Fitting an antibody to a bacterial YCII-related protein

An arginine sits on a helix of a bacterial YCII-related domain-containing protein, right beside a glutamate. It belongs to a site where charged residues border a stretch of small side chains such as alanine, valine and threonine. Our binder is an antibody Fv, made of a VH and a VL chain.

Target sequence: MQFLIIAHDGTDEGALERRMAVREPHIIGARAMKAAGTMIVGGAILDDDGRMIGSSCIVEMPDRAAVDAWLASDPYVTAGVWREIEVRPFRCAQLD

Starting design: VH: EVQLVQSGAEVKKPGSSVKVSCKASGYTFTSYAISWVRQAPGQGLEWMGVIIPISGNTNYAQKFQGRVTITADESTSTAYMELSSLRSEDTAVYYCARARKFRRIDIHYWGQGTLVTVSS VL: NFMLTQPHSVSESPGKTVTISCTRSSGKIHVFFVQWYQQRPGSAPTTVIYEHDERPSGVPDRFSGSIDSSSNSASLTISGLKTEDEADYYCQSLDGKNLHLVFGGGTKLTVL

Modelled complex:
């Protein structure tokens, strides 16, 4: 089952620096998920000036409980990079 | 209501181990991090480590690496902290503490504390 | 690792305002959220401020938190000081490199 994740960073003074401080372990986890087939696509949400202000990804997981388990372990969540997280059931279109 | 109820006081000899329990209630146990924090008599708070029960991931303060083991039992909603090779300077009140927010590593809800006395 | 330095003690009269400082030795104070805990004698700590300046439900609005990037410090301010505010106060933040929690050394507040 696929899920769309939309996550927004904080708007406080430290938000971008906090993201950058824990980005390496976050990306390591995302690469492991990509290799395992659980991360279909992911990336940063940018403002008009190209500053990272959030993240979005599509994951393949058995159910919502599995999504919640992953989010509970992700450094962007545990270190407070992502302040708001929306999780939606999702269906990727089949495009050639 | 979130509650963390810890096991009772213990008296231990140097060189032994102690395992303190922390029974959680009033929330979904697996979704929140549990930290362990100690306080020696007349001293400040000292973070020992954390477990995230849903993943089983742990992270330990450098000072306790190799001596501390933090575990969680989902079936009983109980976290444990085991400290080995006890010394007199390990005499302290040991607290378990839960994160405030779903999925965060922070500390907000505290157990009542467990006094561990290490004496010869 | 870094240190959070607090004054050992502060004192003030009932009804007045006190400010307790918390200075971060390395890394920037604004990057990782600062929490504040109150511990009355013989009791477990309780949270009075989280995420720099937020109050948990049940904490009076006379408790406030702030950060100052220029001095690399956080502050807990207690206005309308009451004798029940006499306690030890600890700040806490995160070491982003290892995701370890670090407490300040604590401040004893005396209400005279």
């Amino acid at each position: 089952m696929q899920f769309l994740i939309i996550a927004h960073d904080g708007t406080d003074e430290g938000a971008l620096e906090r993201r950058m401080a824990v980005r390496e372990p976050h990306i390591i986890g995302a690469r492991a998920m990509k290799a395992a087939g659980t991360m279909i696509v992911g990336g940063a949400i940018l403002d008009d000036d190209g500053r990272m202000i959030g993240s979005s990804c599509i994951v393949e997981m058995p159910d919502r409980a599995a999504v919640d388990a992953w989010l509970a372990s992700d450094p962007y969540v545990t270190a407070g990079v992502w302040r708001e997280i929306e999780v939606r059931p999702f269906r990727c279109a089949q495009l050639d | 209501e979130v509650q963390l109820v810890q096991s009772g006081a213990e008296v231990k000899k140097p060189g032994s181990s102690v395992k303190v329990s922390c029974k959680a209630s009033g929330y979904t146990f697996t979704s929140y991090a549990i930290s362990w924090v100690r306080q020696a008599p007349g001293q400040g708070l000292e973070w020992m480590g954390v477990i995230i029960p849903i993943s089983g991931n742990t992270n330990y303060a450098q000072k306790f690496q190799g001596r501390v083991t933090i575990t969680a039992d989902e079936s009983t909603s109980t976290a444990y902290m085991e400290l080995s090779s006890l010394r007199s300077e390990d005499t302290a009140v040991y607290y378990c503490a839960r994160a405030r927010k779903f999925r965060r590593i922070d500390i907000h809800y505290w157990g009542q504390g467990t006094l561990v006395t290490v004496s010869s | 690792n870094f240190m959070l330095t607090q004054p050992h003690s502060v004192s003030e009269s009932p009804g007045k305002t006190v400010t307790i400082s918390c200075t971060r030795s390395s890394g920037k104070i604004h990057v990782f959220f600062v929490q504040w805990y109150q511990q009355r004698p013989g009791s477990a700590p309780t949270t009075v401020i989280y995420e720099h300046d937020e109050r948990p439900s049940g904490v009076p609005d006379r408790f406030s938190g702030s950060i100052d990037s220029s001095s690399n410090s956080a502050s807990l301010t207690i206005s309308g000081l009451k004798t029940e505010d006499e306690a030890d106060y600890y700040c806490q933040s995160l070491d982003g490199k290892n995701l370890h929690l670090v407490f300040g050394g604590g401040t004893k507040l005396t209400v005279l």

Every structure and binding effect here is a computed prediction, not a measurement, and may be mistaken. Numbering runs sequentially along each chain rather than following an antibody scheme. Binder residues carry a VH or VL label, and all others belong to the target. Each mutant is built from, and compared with, the best design so far, called the working design.

Problem: What does VL Phe33→Tyr do in CDR-L1?

Solution: Predicted binding is essentially unchanged, so the starting design stays. The phenylalanine rests against Asp12, Arg18 and Arg83. Tyrosine hydrogen-bonds to Arg18 and touches Gly80, but gives up Asp12 and Arg83, apparently an even trade.

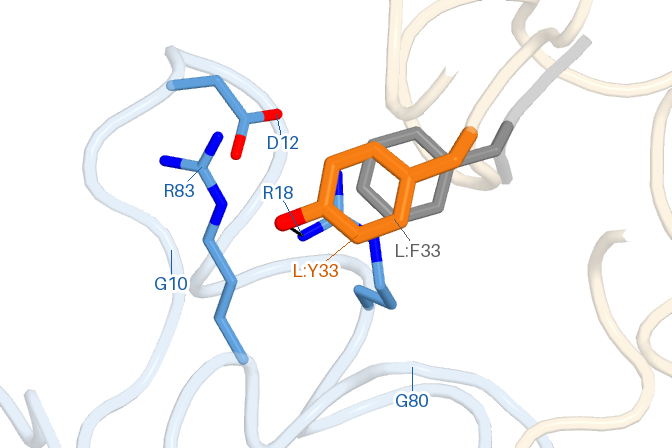
VL Phe33→Tyr, with the old side chain in gray, the new one in orange, and target residues including Asp12, Arg18 and Arg83 in blue. These views use one predicted model apiece and draw its polar contacts as dashes; some don't hold up in repeat predictions, and the text doesn't count them.

Problem: How does VL Phe32→Gln + VL Leu99→Lys fare?

Solution: This mutant is a far poorer predicted binder and is dropped. VL Phe32 covers Arg18, Ala21 and Val22, while VL Leu99 in CDR-L3 grazes Val22, Thr78 and Ala79. The mutant cannot be placed reliably on the target. Polar side chains plausibly suit this largely nonpolar patch badly, though either swap could be responsible.

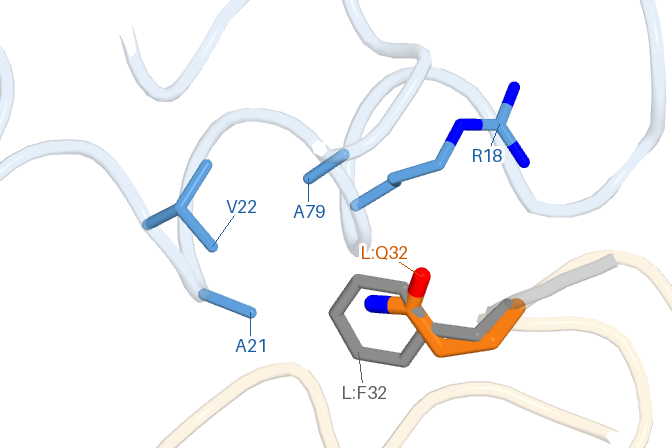
VL Phe32→Gln, laid onto the earlier design's pose beside Arg18, Ala21 and Val22.

Problem: What about VL Leu99→Phe?

Solution: Predicted affinity is much higher, and this becomes the working design. Where leucine only skims the surface, phenylalanine settles against Val22 and Ala79, suggesting that the larger ring fills a gap. CDR-H3 shifts too: VH Arg103 loses its salt bridge to Asp68 and gains a hydrogen bond to the Trp82 backbone.

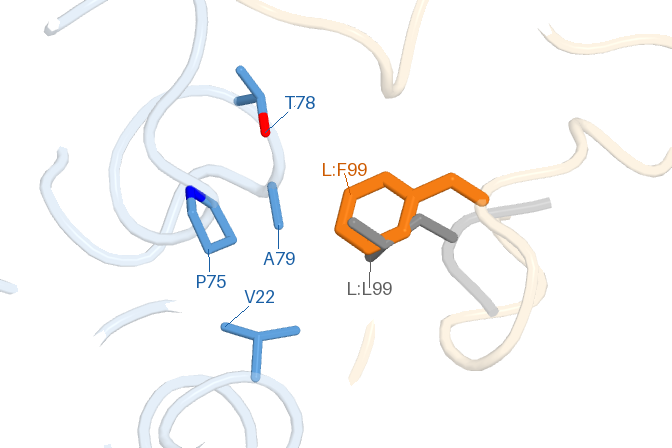
VL Leu99→Phe near Val22, Pro75, Thr78 and Ala79.

Problem: What follows from VL Phe33→Ile?

Solution: Predicted binding is sharply reduced, so phenylalanine stays. Its ring lies against Arg18, Gly80 and Arg83, whereas the isoleucine mutant has no dependable modelled position. Since tyrosine is tolerated, the arginines probably favor a flat aromatic face over a branched aliphatic group.

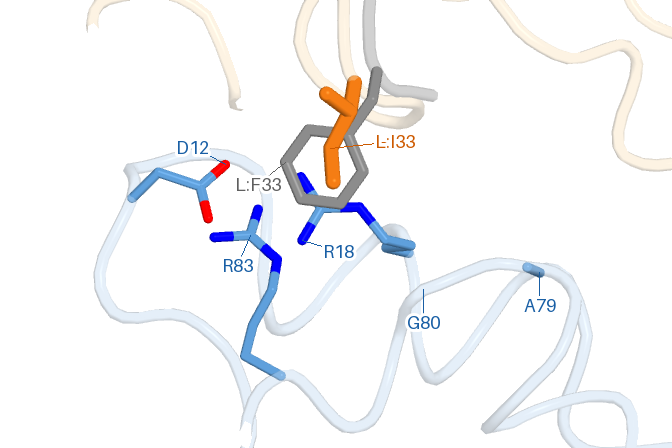
VL Phe33→Ile with Arg18, Gly80 and Arg83.

Problem: What happens with VL His30→Phe + VL Phe99→Leu?

Solution: The pair is predicted to bind far more weakly and is rejected. In CDR-L1, phenylalanine stays against Glu13 and Gly14, but the hydrogen bonds that VL His30 makes with Glu17 and Arg18 disappear. VL Leu99 again makes only glancing contact. Undoing the earlier gain could explain the drop by itself, so the cost at VL position 30 is uncertain.

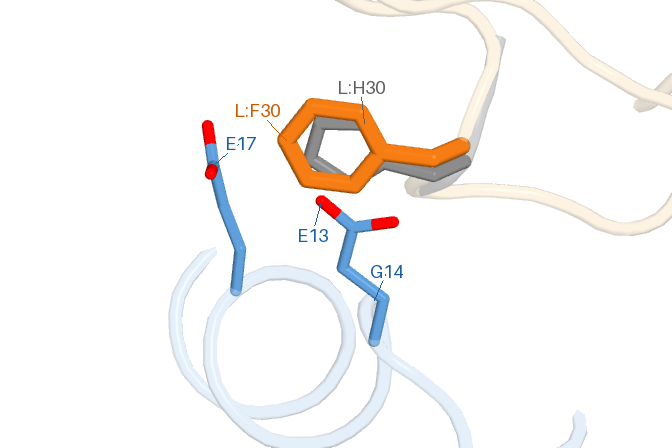
VL His30→Phe beside Glu13, Gly14 and Glu17.

Problem: What is the effect of VH Ile52→Asp + VH Phe102→His + VL Phe33→Tyr + VL Glu51→Leu?

Solution: Predicted affinity is about the same, and none is kept. VH Asp52 meets Ala72 more fully than isoleucine does. VH His102 hydrogen-bonds to Asp68 but loses the phenylalanine's contacts with Ala72 and Val77. VL Tyr33 hydrogen-bonds to Asp12 and Arg18, while VL Leu51 replaces a salt bridge to Arg83 with simple packing. Gains and losses may cancel.

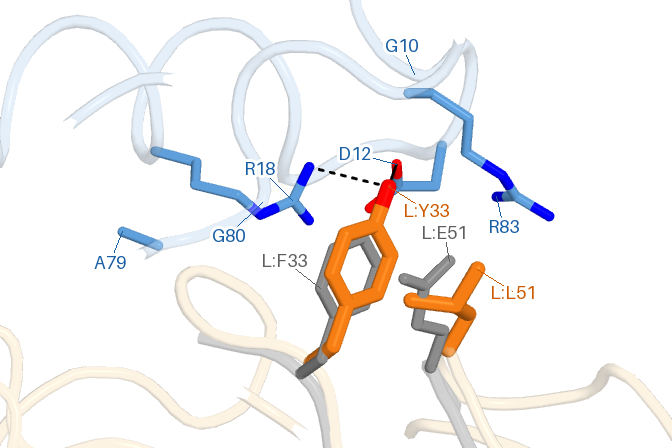
VL Phe33→Tyr + VL Glu51→Leu around Asp12, Arg18 and Arg83.

Problem: How does VL Glu54→Asp play out in CDR-L2?

Solution: It gives a poorer predicted binder, so glutamate remains. In the working design, VL Glu54 forms a salt bridge with Arg83. Aspartate has the same charge but is one carbon shorter and hardly reaches the arginine, which likely explains the loss.

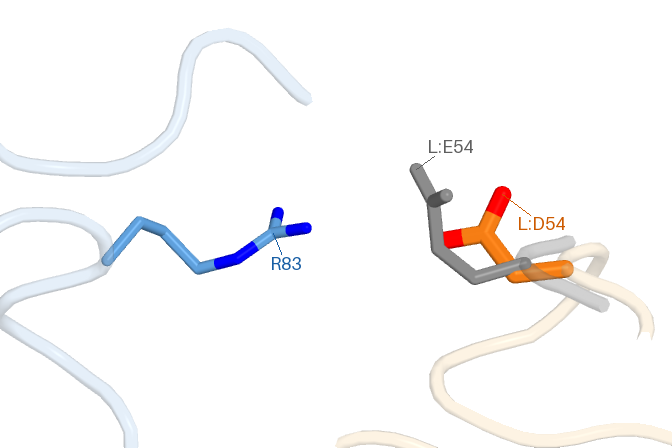
VL Glu54→Asp next to Arg83.

Problem: What comes of VH Phe102→Leu + VH Arg103→Tyr + VH Arg104→Pro + VL Phe32→Gly?

Solution: Predicted affinity is much lower, and the set is discarded. VH Leu102 retains little of the ring's contact with Asp68, Leu71, Ala72 and Val77. VH Tyr103 leans on Val77 and Thr78 but lacks the arginine's hydrogen bonds to the Val77 and Trp82 backbone. VH Pro104 loses a backbone hydrogen bond with Thr78, and VL Gly32 lets go of Arg18, Ala21 and Val22. With so many losses, no single swap can be blamed.

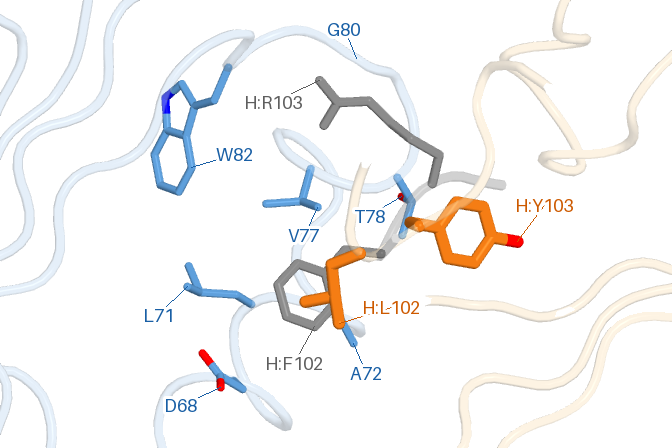
VH Phe102→Leu + VH Arg103→Tyr among Asp68, Leu71, Ala72, Val77 and Thr78.

Problem: What does VH Ile54→Leu do in CDR-H2?

Solution: Predicted binding is reduced, and isoleucine is retained. Isoleucine touches Ala69, leucine touches both Asp68 and Ala69, and VH Arg103 moves its packing from Gly80 to Val77. These contacts do not explain the decline.

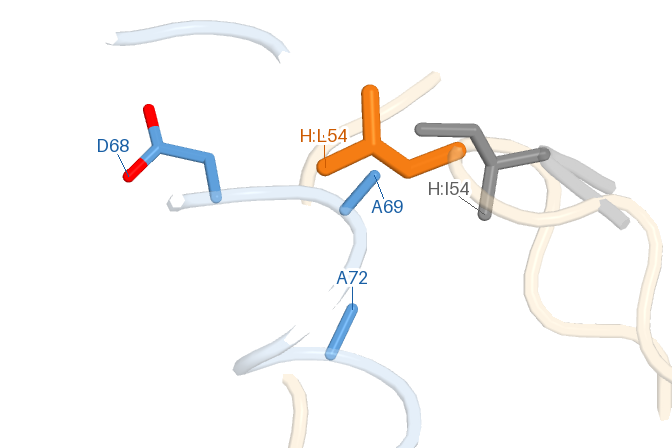
VH Ile54→Leu near Asp68, Ala69 and Ala72.

Problem: How does VH Arg104→Pro + VL Phe32→Gly fare as a pair?

Solution: This mutant is predicted to bind more weakly and is set aside. Proline still touches Thr78, but without the arginine's backbone hydrogen bond. Glycine has no side chain to cover Arg18, Ala21 and Val22. Losing the ring is a plausible cause, although this pair cannot separate the two effects.

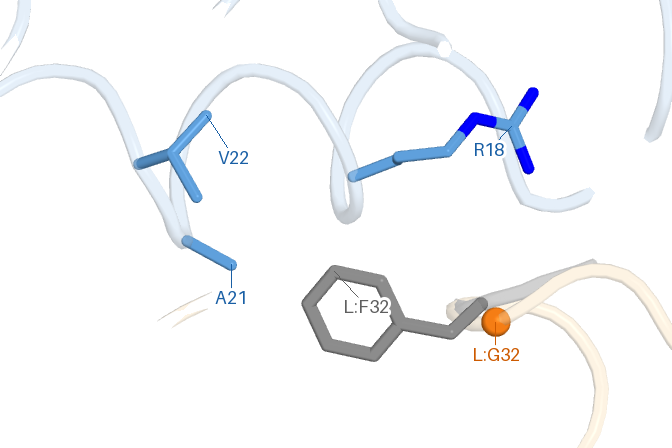
VL Phe32→Gly opposite Arg18, Ala21 and Val22.

Problem: What about VH Phe102→Trp + VL Phe33→Tyr?

Solution: Predicted affinity is lower, so the working design stands. Tryptophan keeps Asp68 and Leu71 and reaches Ile85, but leaves Ala72 and Val77, and VH Arg104 loses its backbone bond with Thr78. VL Tyr33 again hydrogen-bonds to Arg18. Because that swap alone is neutral in the starting design, suspicion falls on the bulky tryptophan.

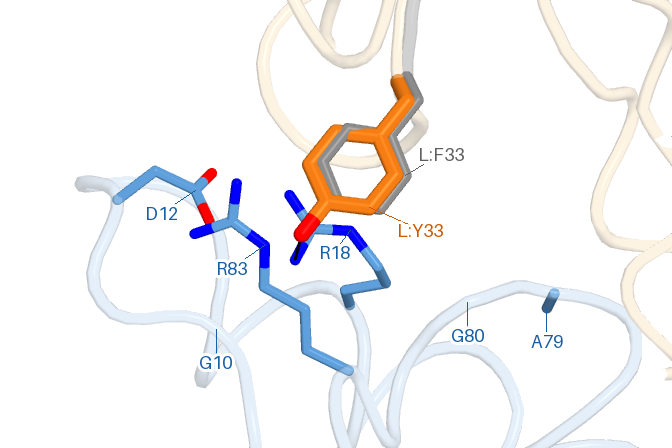
VL Phe33→Tyr beside Asp12, Arg18, Gly80 and Arg83.

Problem: What happens with VH Ser55→Asn + VH Arg104→Pro?

Solution: Predicted binding is improved, and both swaps join the working design. The CDR-H2 serine has no lasting contact, whereas the longer asparagine rests on Ala69 and hydrogen-bonds to its backbone. Proline again touches Thr78 without the backbone bond. The asparagine may supply the gain, but it is not tested alone. Proline's presence here also suggests that VL Gly32 is the costly half of the earlier pair.

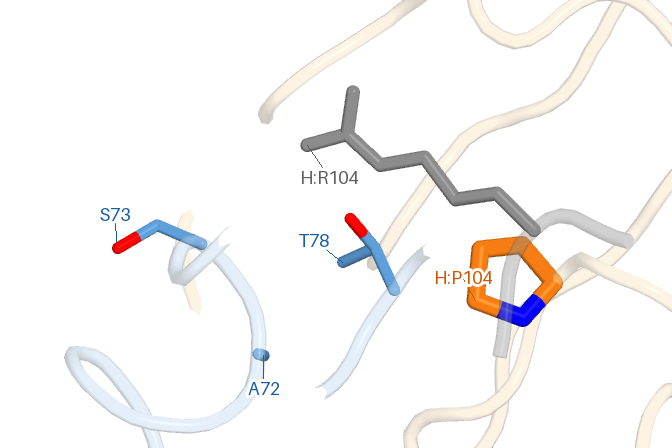
VH Arg104→Pro with Ala72, Ser73 and Thr78.

Problem: What is the effect of VH Phe102→Gly + VH Arg103→Tyr + VH Ile105→Gly + VL His30→Lys?

Solution: The result is a better predicted binder, and all four are carried forward. VH Gly102 gives up packing against Asp68, Leu71 and Ala72, and VH Gly105 leaves Ala79. VH Tyr103 trades the hydrogen bond to Trp82 for a position across Thr78, Ala79 and Gly80. VL Lys30 replaces a hydrogen bond to Glu17 with salt bridges to both Glu13 and Glu17.

Elsewhere, VH Asn55 and VH Asn57 gain hydrogen bonds to Ser73, while VL Glu54 loses its bridge to Arg83. The flexible glycines may let CDR-H3 settle differently, but the credit belongs to the whole set.

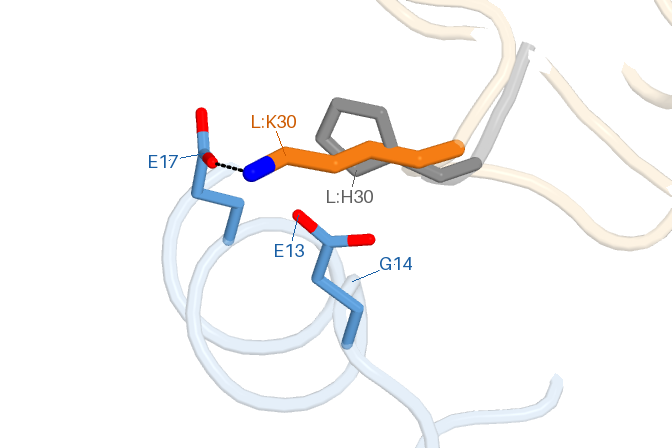
VL His30→Lys facing Glu13, Gly14 and Glu17.

Problem: What follows from VL Lys30→Ser?

Solution: Predicted binding is about unchanged, and lysine stays. Serine touches Glu13 but forms neither salt bridge, while the framework residue VL Ser69 regains a hydrogen bond to Glu13. That bond may compensate, or the bridges may add little, as is common for charge pairs exposed to water.

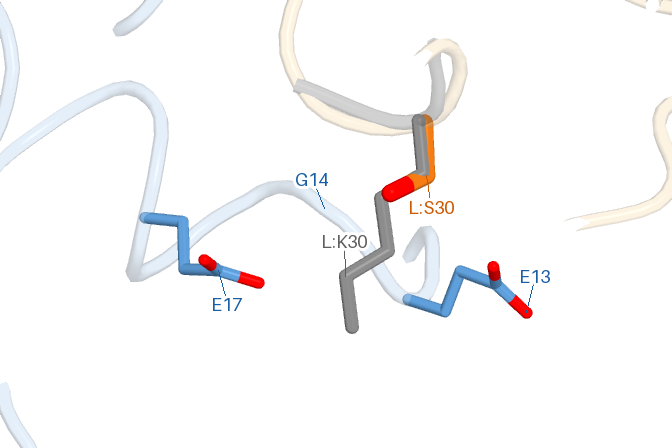
VL Lys30→Ser near Glu13, Gly14 and Glu17.

Problem: What does VL Phe99→Val do?

Solution: Predicted affinity holds roughly level, and phenylalanine is kept. The ring contacts Val22, Pro75, Thr78 and Ala79, while valine meets only Thr78. The contacts do not explain this tolerance, given phenylalanine's large earlier advantage over leucine. Perhaps the remodelled CDR-H3, with VH Tyr103 on the same patch, makes the ring less necessary.

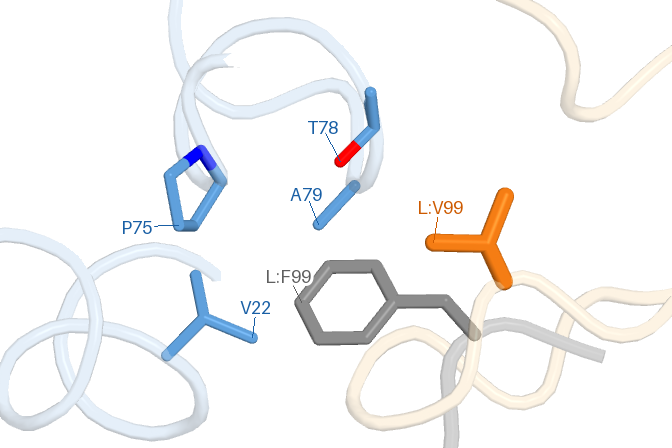
VL Phe99→Val with Val22, Pro75, Thr78 and Ala79.

The best design overall combines VH Ser55→Asn + VH Phe102→Gly + VH Arg103→Tyr + VH Arg104→Pro + VH Ile105→Gly + VL His30→Lys + VL Leu99→Phe. It is predicted to bind far more tightly than the start, and its interface is modelled with confidence.

Final design: VH: EVQLVQSGAEVKKPGSSVKVSCKASGYTFTSYAISWVRQAPGQGLEWMGVIIPINGNTNYAQKFQGRVTITADESTSTAYMELSSLRSEDTAVYYCARARKGYPGDIHYWGQGTLVTVSS VL: NFMLTQPHSVSESPGKTVTISCTRSSGKIKVFFVQWYQQRPGSAPTTVIYEHDERPSGVPDRFSGSIDSSSNSASLTISGLKTEDEADYYCQSLDGKNFHLVFGGGTKLTVL

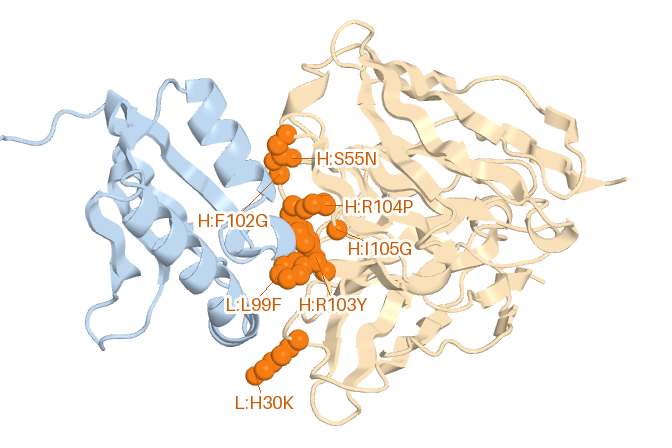
The whole final complex, with the target in pale blue, the binder in pale orange, and side chains that differ from the start as orange spheres.

So what does this target want? The predictions favor aromatic rings around Arg18: phenylalanine at VL 32 to cover Ala21 and Val22, and phenylalanine or tyrosine at VL 33. They also favor packing against Thr78 and Ala79, supplied by VL Phe99 and VH Tyr103, with VH Pro104 alongside. At VL 99, phenylalanine clearly beats leucine with the original CDR-H3, while valine suffices in the final setting.

Around that core, the favored design has VH Ile54 against Asp68 and Ala69, asparagines at VH 55 and VH 57 hydrogen-bonding to Ser73, and VL Glu51 paired with Arg83. Near Glu13 and Glu17, lysine and serine serve about equally at VL 30.

The predictions argue against removing the ring at VL 33, and probably at VL 32. They also warn against assuming that conservative swaps are safe, since leucine at VH 54 and aspartate at VL 54 each reduce predicted binding where tested.